Researcher: The target is a PIN domain-containing protein from Rhodocyclales.

Target sequence: MTARLVLDTNTVLALWMFCDPRLAPLRAFIEDGRCSLHGRADALDELRIVLGYPQFRLEPATQALLHETYRVRLSLLPDTPPADAAALPACRDGDDQKFLEIARDAGASHLVTRDKALLKPARHRLVRDRFTVLTPERLVAQLADD

Starting minibinder: QESEAQEIFIMNLLEITVHHFLRTRDLKFFKRAFRLLAKSIKNPELYKKVKKIFEKALKEVEEEEEKEAQ

A model of the two together, with the target as the first chain:
Amino acid sequence: MTARLVLDTNTVLALWMFCDPRLAPLRAFIEDGRCSLHGRADALDELRIVLGYPQFRLEPATQALLHETYRVRLSLLPDTPPADAAALPACRDGDDQKFLEIARDAGASHLVTRDKALLKPARHRLVRDRFTVLTPERLVAQLADD
Amino acid sequence: QESEAQEIFIMNLLEITVHHFLRTRDLKFFKRAFRLLAKSIKNPELYKKVKKIFEKALKEVEEEEEKEAQ
């Protein structure tokens, strides 16, 4: 079964802006095409905004390049969830809710995040029985077992 | 000119871009990616290095496509 991944914004940054060496196996797994990545236009827009933050000191063309290299890897969902979409628990941070929706609607196997606002609702049976929410470090550990 | 950290980031992004191109052969993406990357490089020696890697990847795909057409 091929893994179907959804990445929150900070995981994308860790993989491709910061290039965290602990995540190298996950980055390679994705770049080698051994899984599919899924997203939605609102999550892509969040990435575009975050890449522009002054503290990252990225040139505009570099921001655009990183965004484009991520975008071409994505299978994009429609902007609007299905009318009969299954219920999800509410995230403490409403801005994170889109990642649960994307994972549900993409039929994700994994939602990869370090954010406790996403990790905590994942314990709920409406999420746990559908897809795994885990840290990128935990997913790296699972890839090593395979 | 670029800091050491910016140079490492640029080279990592180039590696990612090249790897994607070699797998997908998406020429439109690859040419756009090079134009964006080139705009961000201020160091002429870094630019020369990046350009050589870009041209090598183009040549590899062209040679593979020629072999497949035979």

Modeller: All the structures and binding outcomes here are computed predictions, not measurements.

Researcher: The first trial is Phe29Asn. In the binder's second helix, Phe29 rests against the target's Glu68, Thr69 and Val72. Is the variant worse at binding than the starting design?

Modeller: Yes, it is predicted to be worse, with no reliable bound arrangement. A small polar amide probably cannot cover this stretch of target helix as the ring does.

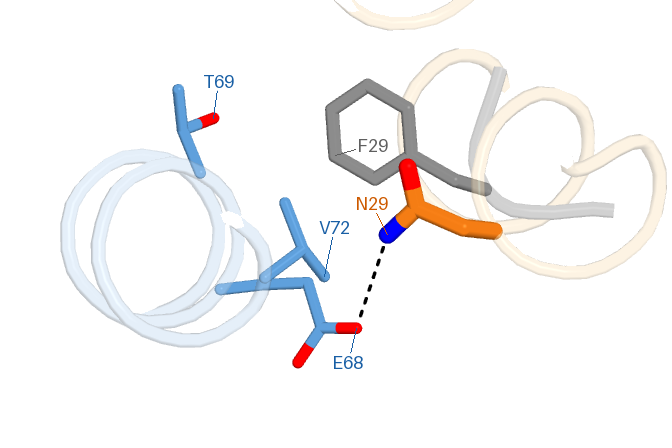
Phe29Asn is shown with the old side chain gray, the new one orange, and target residues Glu68, Thr69 and Val72 blue. Throughout, dashed lines are the polar contacts of just the one model drawn; some don't hold up in repeat predictions, and the text doesn't count them.

Researcher: Ser40, in the same binder helix, hydrogen-bonds to target Thr62. What is the effect of Ser40Asp?

Modeller: Negative, in the prediction, and the binder's placement becomes uncertain. A new negative charge near target Glu59 may be unwelcome.

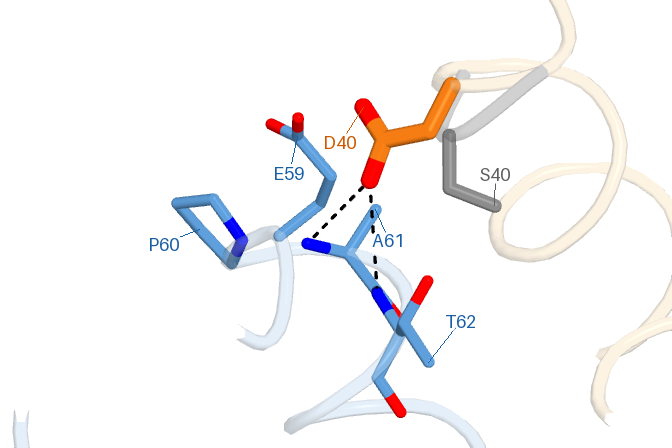
Ser40Asp is shown with target Glu59, Ala61 and Thr62.

Researcher: His20, in the binder's first helix, leans on target Val72. Does His20Asn improve recognition?

Modeller: No, predicted recognition worsens, and no clear binding mode emerges. Asparagine may offer too little nonpolar surface here.

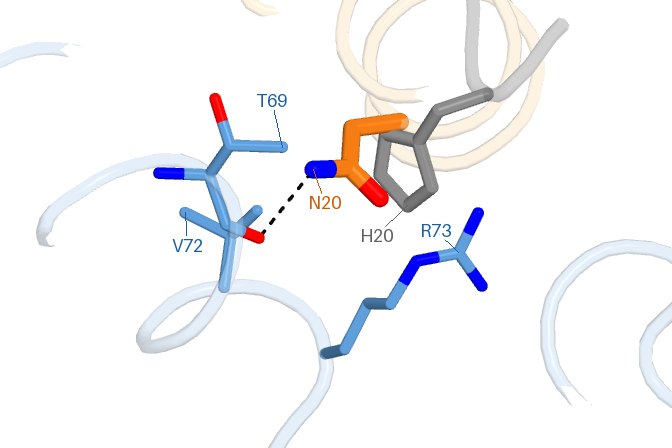
His20Asn appears beside target Thr69, Val72 and Arg73.

Researcher: Leu37, in the binder's second helix, touches target Leu65. How would Leu37Lys fare?

Modeller: Likely worse than the start. Its contacts cannot be assigned with confidence, but pressing a charge against leucine is plausibly costly.

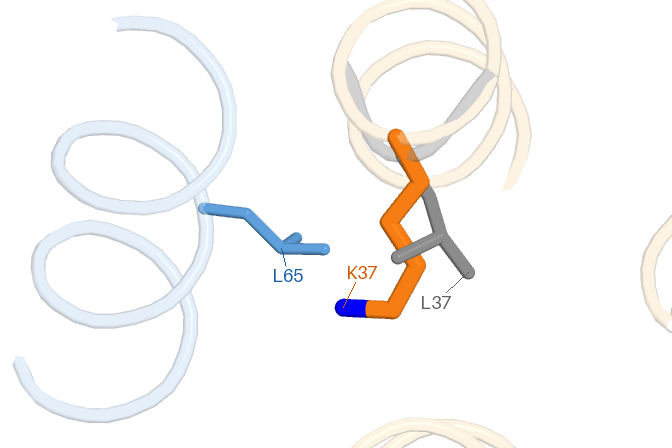
Leu37Lys is overlaid on the earlier design's pose beside target Leu65.

Researcher: Back at the binder ring covering target Glu68, Thr69 and Val72, does Phe29Ile weaken binding?

Modeller: Yes, it is expected to, and the modelled complex is unreliable. Since isoleucine and asparagine both lose, the broad ring seems to matter beyond hydrophobicity alone.

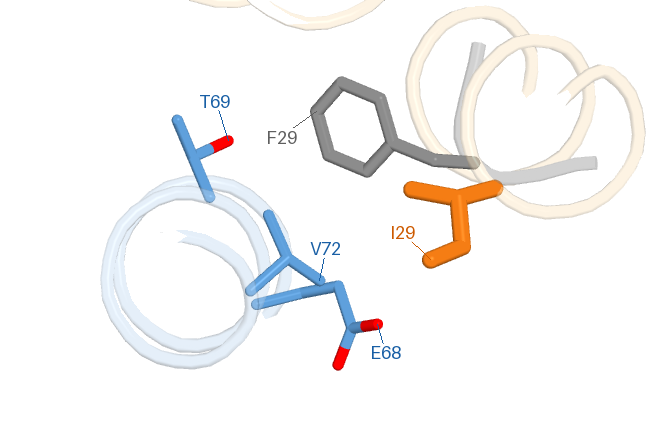
Phe29Ile is shown with target Glu68, Thr69 and Val72.

Researcher: Leu36, in the binder's second helix, sits against target Ala64 and Leu65. What is the effect of Leu36Val?

Modeller: The computed effect is negative, with no settled placement. Valine may fall short of those residues, and it suits helices less well.

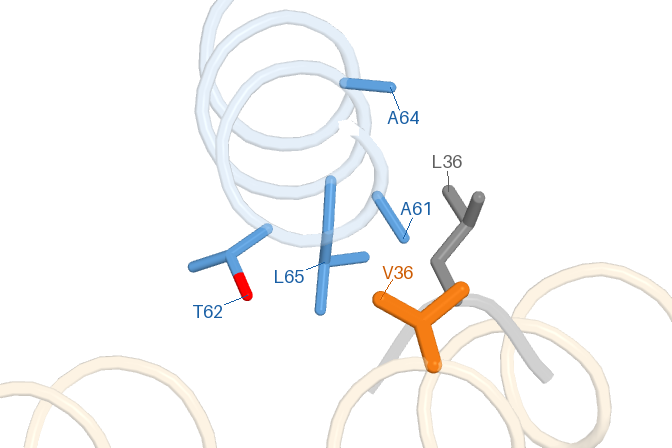
Leu36Val appears beside target Ala64 and Leu65.

Researcher: Does a larger side chain at that contact, Leu36Phe, improve recognition?

Modeller: No, modelled recognition worsens and the geometry is again doubtful. With smaller and larger replacements both losing, the site probably favors leucine's shape.

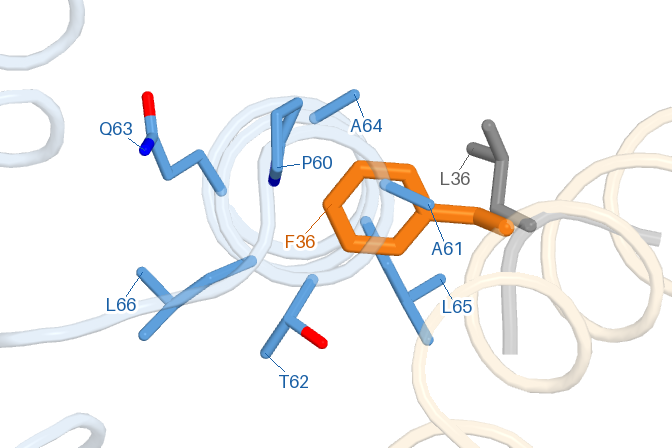
Leu36Phe is overlaid on the earlier design's pose near target Ala61, Ala64 and Leu65.

Researcher: Phe9, in the binder's first helix, contacts target Met17, Leu58, Thr62 and Leu66. How would Phe9Val fare?

Modeller: Likely better. Valine only grazes Met17 and Thr62, while binder Gln6 gains a hydrogen bond to Thr62. Removing the bulky ring may let the helix settle more comfortably. This variant becomes the parent sequence, on which further changes are made.

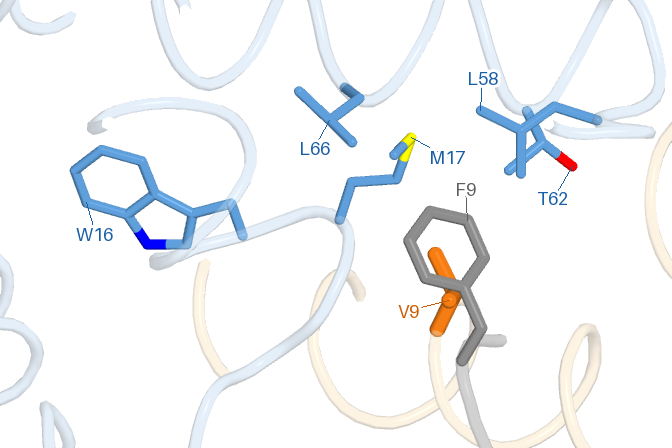
Phe9Val is shown with target Met17, Leu58, Thr62 and Leu66.

Researcher: Ile16, also in the binder's first helix, meets target Trp16, Glu31 and Thr69. Is Ile16Leu worse than the parent sequence?

Modeller: Yes, it is predicted to be worse, without a trustworthy pose. The two side chains are the same size, so the position of the branch probably matters.

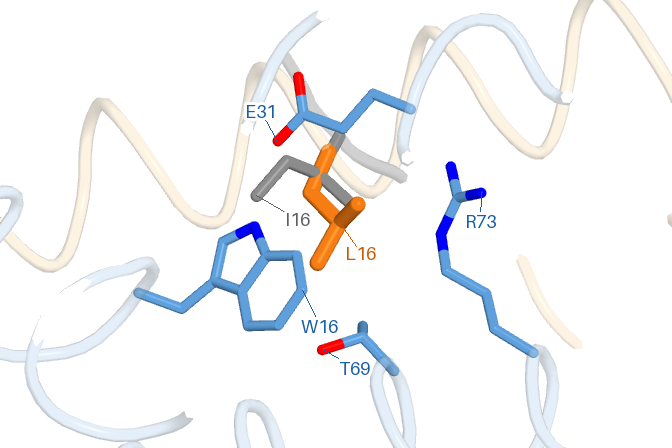
Ile16Leu appears among target Trp16, Glu31 and Thr69.

Researcher: Glu2, in the loop at the binder's N-terminus, lies against target Arg57 and forms a salt bridge with it. What is the effect of Glu2Gln?

Modeller: Strongly positive in the prediction, so the change is kept. Gln2 just brushes target Glu59. Binder Gln6 moves its hydrogen bond from target Thr62 to the Arg57 backbone, and binder Arg23 gains contact with target Asp32. However, binder Ile16 and Lys39 lose contact with target Glu31 and Ala61, respectively, and binder Arg32 nears the like-charged target Arg71. Releasing the salt bridge may let the binder reseat, but these contacts do not explain so large a gain.

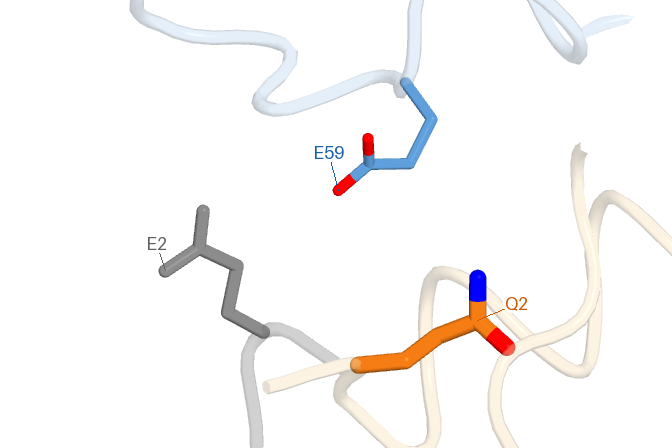
Glu2Gln is shown near target Glu59, with the old binder overlaid on the new pose.

Researcher: Binder Leu36 still rests on target Ala64 and Leu65. Does Leu36Gln improve recognition?

Modeller: No, predicted recognition worsens sharply, leaving no credible arrangement. A polar amide likely suits this nonpolar patch poorly, adding to the case for leucine.

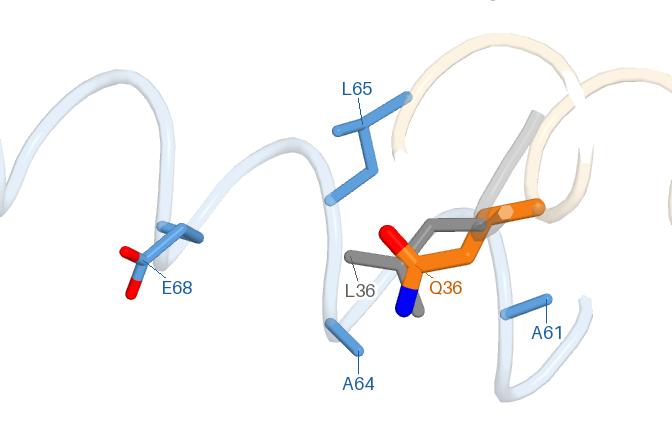
Leu36Gln appears beside target Ala64, Leu65 and Glu68.

Researcher: Ala33, in the binder's second helix, makes only glancing contact with target Leu65. How would Ala33Leu fare?

Modeller: Likely far worse than the parent sequence. The placement is uncertain, but leucine may crowd the facing helices. A light contact need not mean spare room.

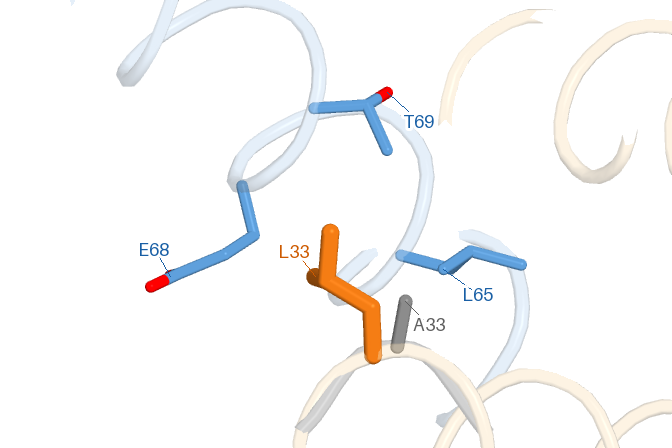
Ala33Leu is shown with target Leu65, Glu68 and Thr69.

Researcher: Gln6, in the binder's first helix, hydrogen-bonds to the backbone of target Arg57. Is Gln6Glu worse at binding?

Modeller: No, it is predicted to be better, and it joins the parent sequence. Glu6 nestles against target Leu58, Glu59 and Thr62, hydrogen-bonding to Thr62 and the Glu59 backbone. Binder Ile16 regains target Glu31, although binder Arg23 and Ser40 lose hydrogen bonds to Glu31 and Thr62, respectively. A carboxylate is a strong hydrogen-bond acceptor, which may outweigh repulsion from Glu59.

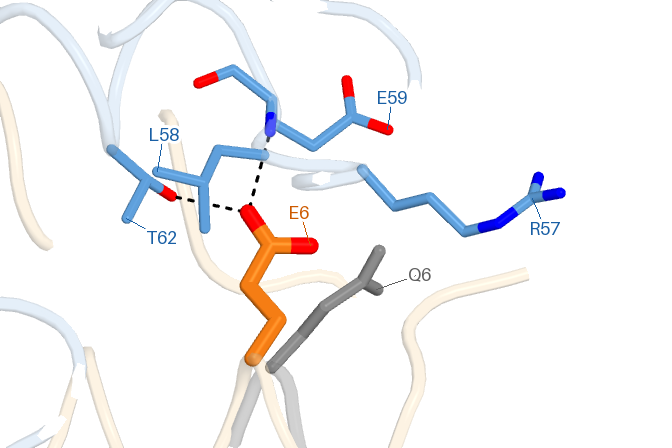
Gln6Glu appears with target Arg57, Leu58, Glu59 and Thr62.

Researcher: What is the effect of Glu6Trp, which replaces the binder glutamate bonded to target Glu59 and Thr62?

Modeller: Strongly negative, as computed, with no dependable pose. Tryptophan is bulky and cannot accept hydrogen bonds as glutamate or glutamine can, and either could account for the loss.

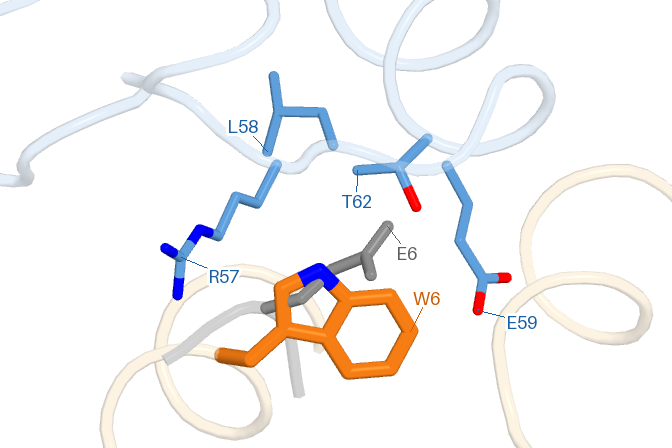
Glu6Trp is shown with target Arg57, Leu58, Glu59 and Thr62.

Researcher: Returning to binder His20, against target Val72, does His20Leu improve recognition?

Modeller: No, predicted recognition is about the same, so histidine stays. Leucine contacts target Arg73 instead. Binder His19 loses its packing against target Glu31 and its hydrogen bond to Asp32, and binder Arg23 also comes off Asp32. Leucine's nonpolar bulk, which asparagine lacks, may offset those losses.

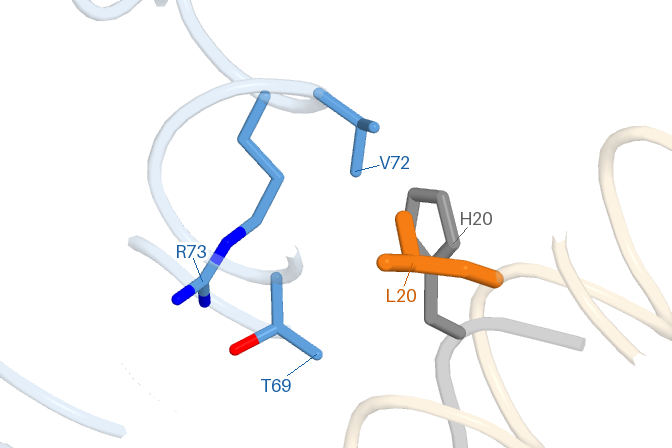
His20Leu appears beside target Thr69, Val72 and Arg73.

Researcher: Binder Val9 now rests on target Met17. How would Val9Met fare?

Modeller: Likely on par with the parent sequence, so it is not kept. Methionine also reaches target Leu58 and Thr62, and binder Ile16, Lys39 and Ser40 gain contacts. But binder Glu6 draws away from target Leu58 and Glu59, losing its backbone hydrogen bond along with the repulsion. Gains and losses may cancel.

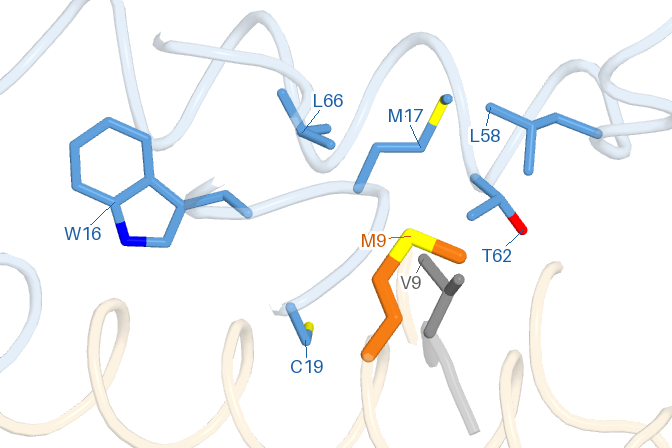
Val9Met is shown with target Met17, Leu58 and Thr62.

Researcher: At that same contact with target Met17, is Val9Leu worse than the parent sequence?

Modeller: No, it is predicted to bind better and is carried forward. Leucine reaches target Met17, Leu58 and Thr62, like methionine, but leaves binder Glu6's contacts intact. It seems to fill the site better than valine without phenylalanine's bulk.

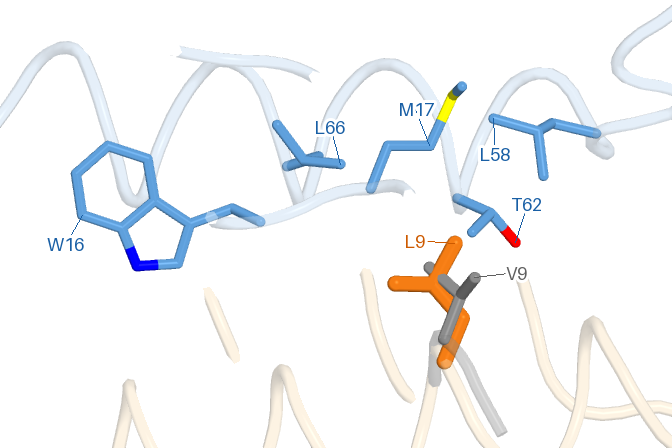
Val9Leu appears among target Met17, Leu58 and Thr62.

Researcher: Ile10, in the binder's first helix, scarcely reaches target Thr62. What is the effect of Ile10Asn?

Modeller: Neutral in the prediction, so isoleucine stays. Asparagine hydrogen-bonds to Thr62, while binder Ile16 loses contact with target Trp16, possibly an even trade.

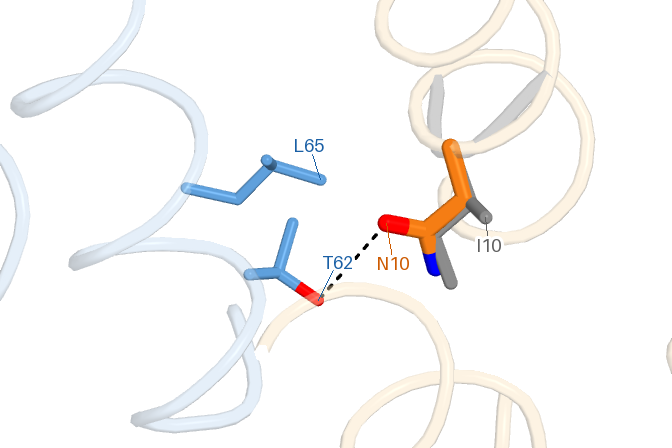
Ile10Asn is shown with target Thr62 and Leu65.

Researcher: Which design is best overall?

Modeller: The one carrying Glu2Gln+Gln6Glu+Phe9Leu, which has a confidently modelled interface and is predicted to bind far better than the start.

Final sequence: QQSEAEEILIMNLLEITVHHFLRTRDLKFFKRAFRLLAKSIKNPELYKKVKKIFEKALKEVEEEEEKEAQ

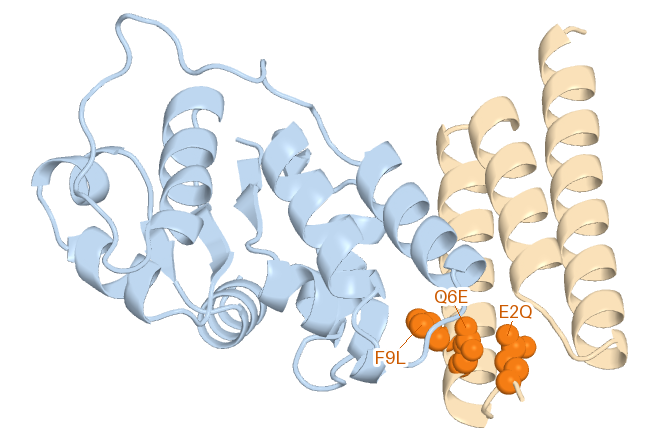
The final complex shows the target in pale blue and the binder in pale orange, with the Glu2Gln+Gln6Glu+Phe9Leu side chains as orange spheres.

Researcher: What does this target want from a binder?

Modeller: The predictions favor closely fitted nonpolar side chains with polar contacts at the edges. In the binder's first helix, that means glutamate at 6 to bond with target Glu59 and Thr62, leucine at 9 against target Met17 and Leu58, and isoleucine at 16 against target Trp16. Position 20 takes histidine or leucine, position 10 tolerates asparagine, and glutamine is preferred to glutamate at loop position 2.

In the second helix, they favor Phe29, Leu36 and Leu37 along the target helix from Ala64 to Val72, with small residues at 33 and 40. Binder Leu13 on target Leu65 and Leu66, binder His19 on target Glu31 and Asp32, and binder Arg32's salt bridge to target Glu68 also form part of the interface, though no trial tests them.

The predictions argue against aromatic bulk at 6 or 9, a large residue at 33, lysine at 37, aspartate at 40, and polar amides at 20, 29 or 36. Even hydrophobic swaps lose at 16, 29 and 36, where shape appears to count alongside chemistry.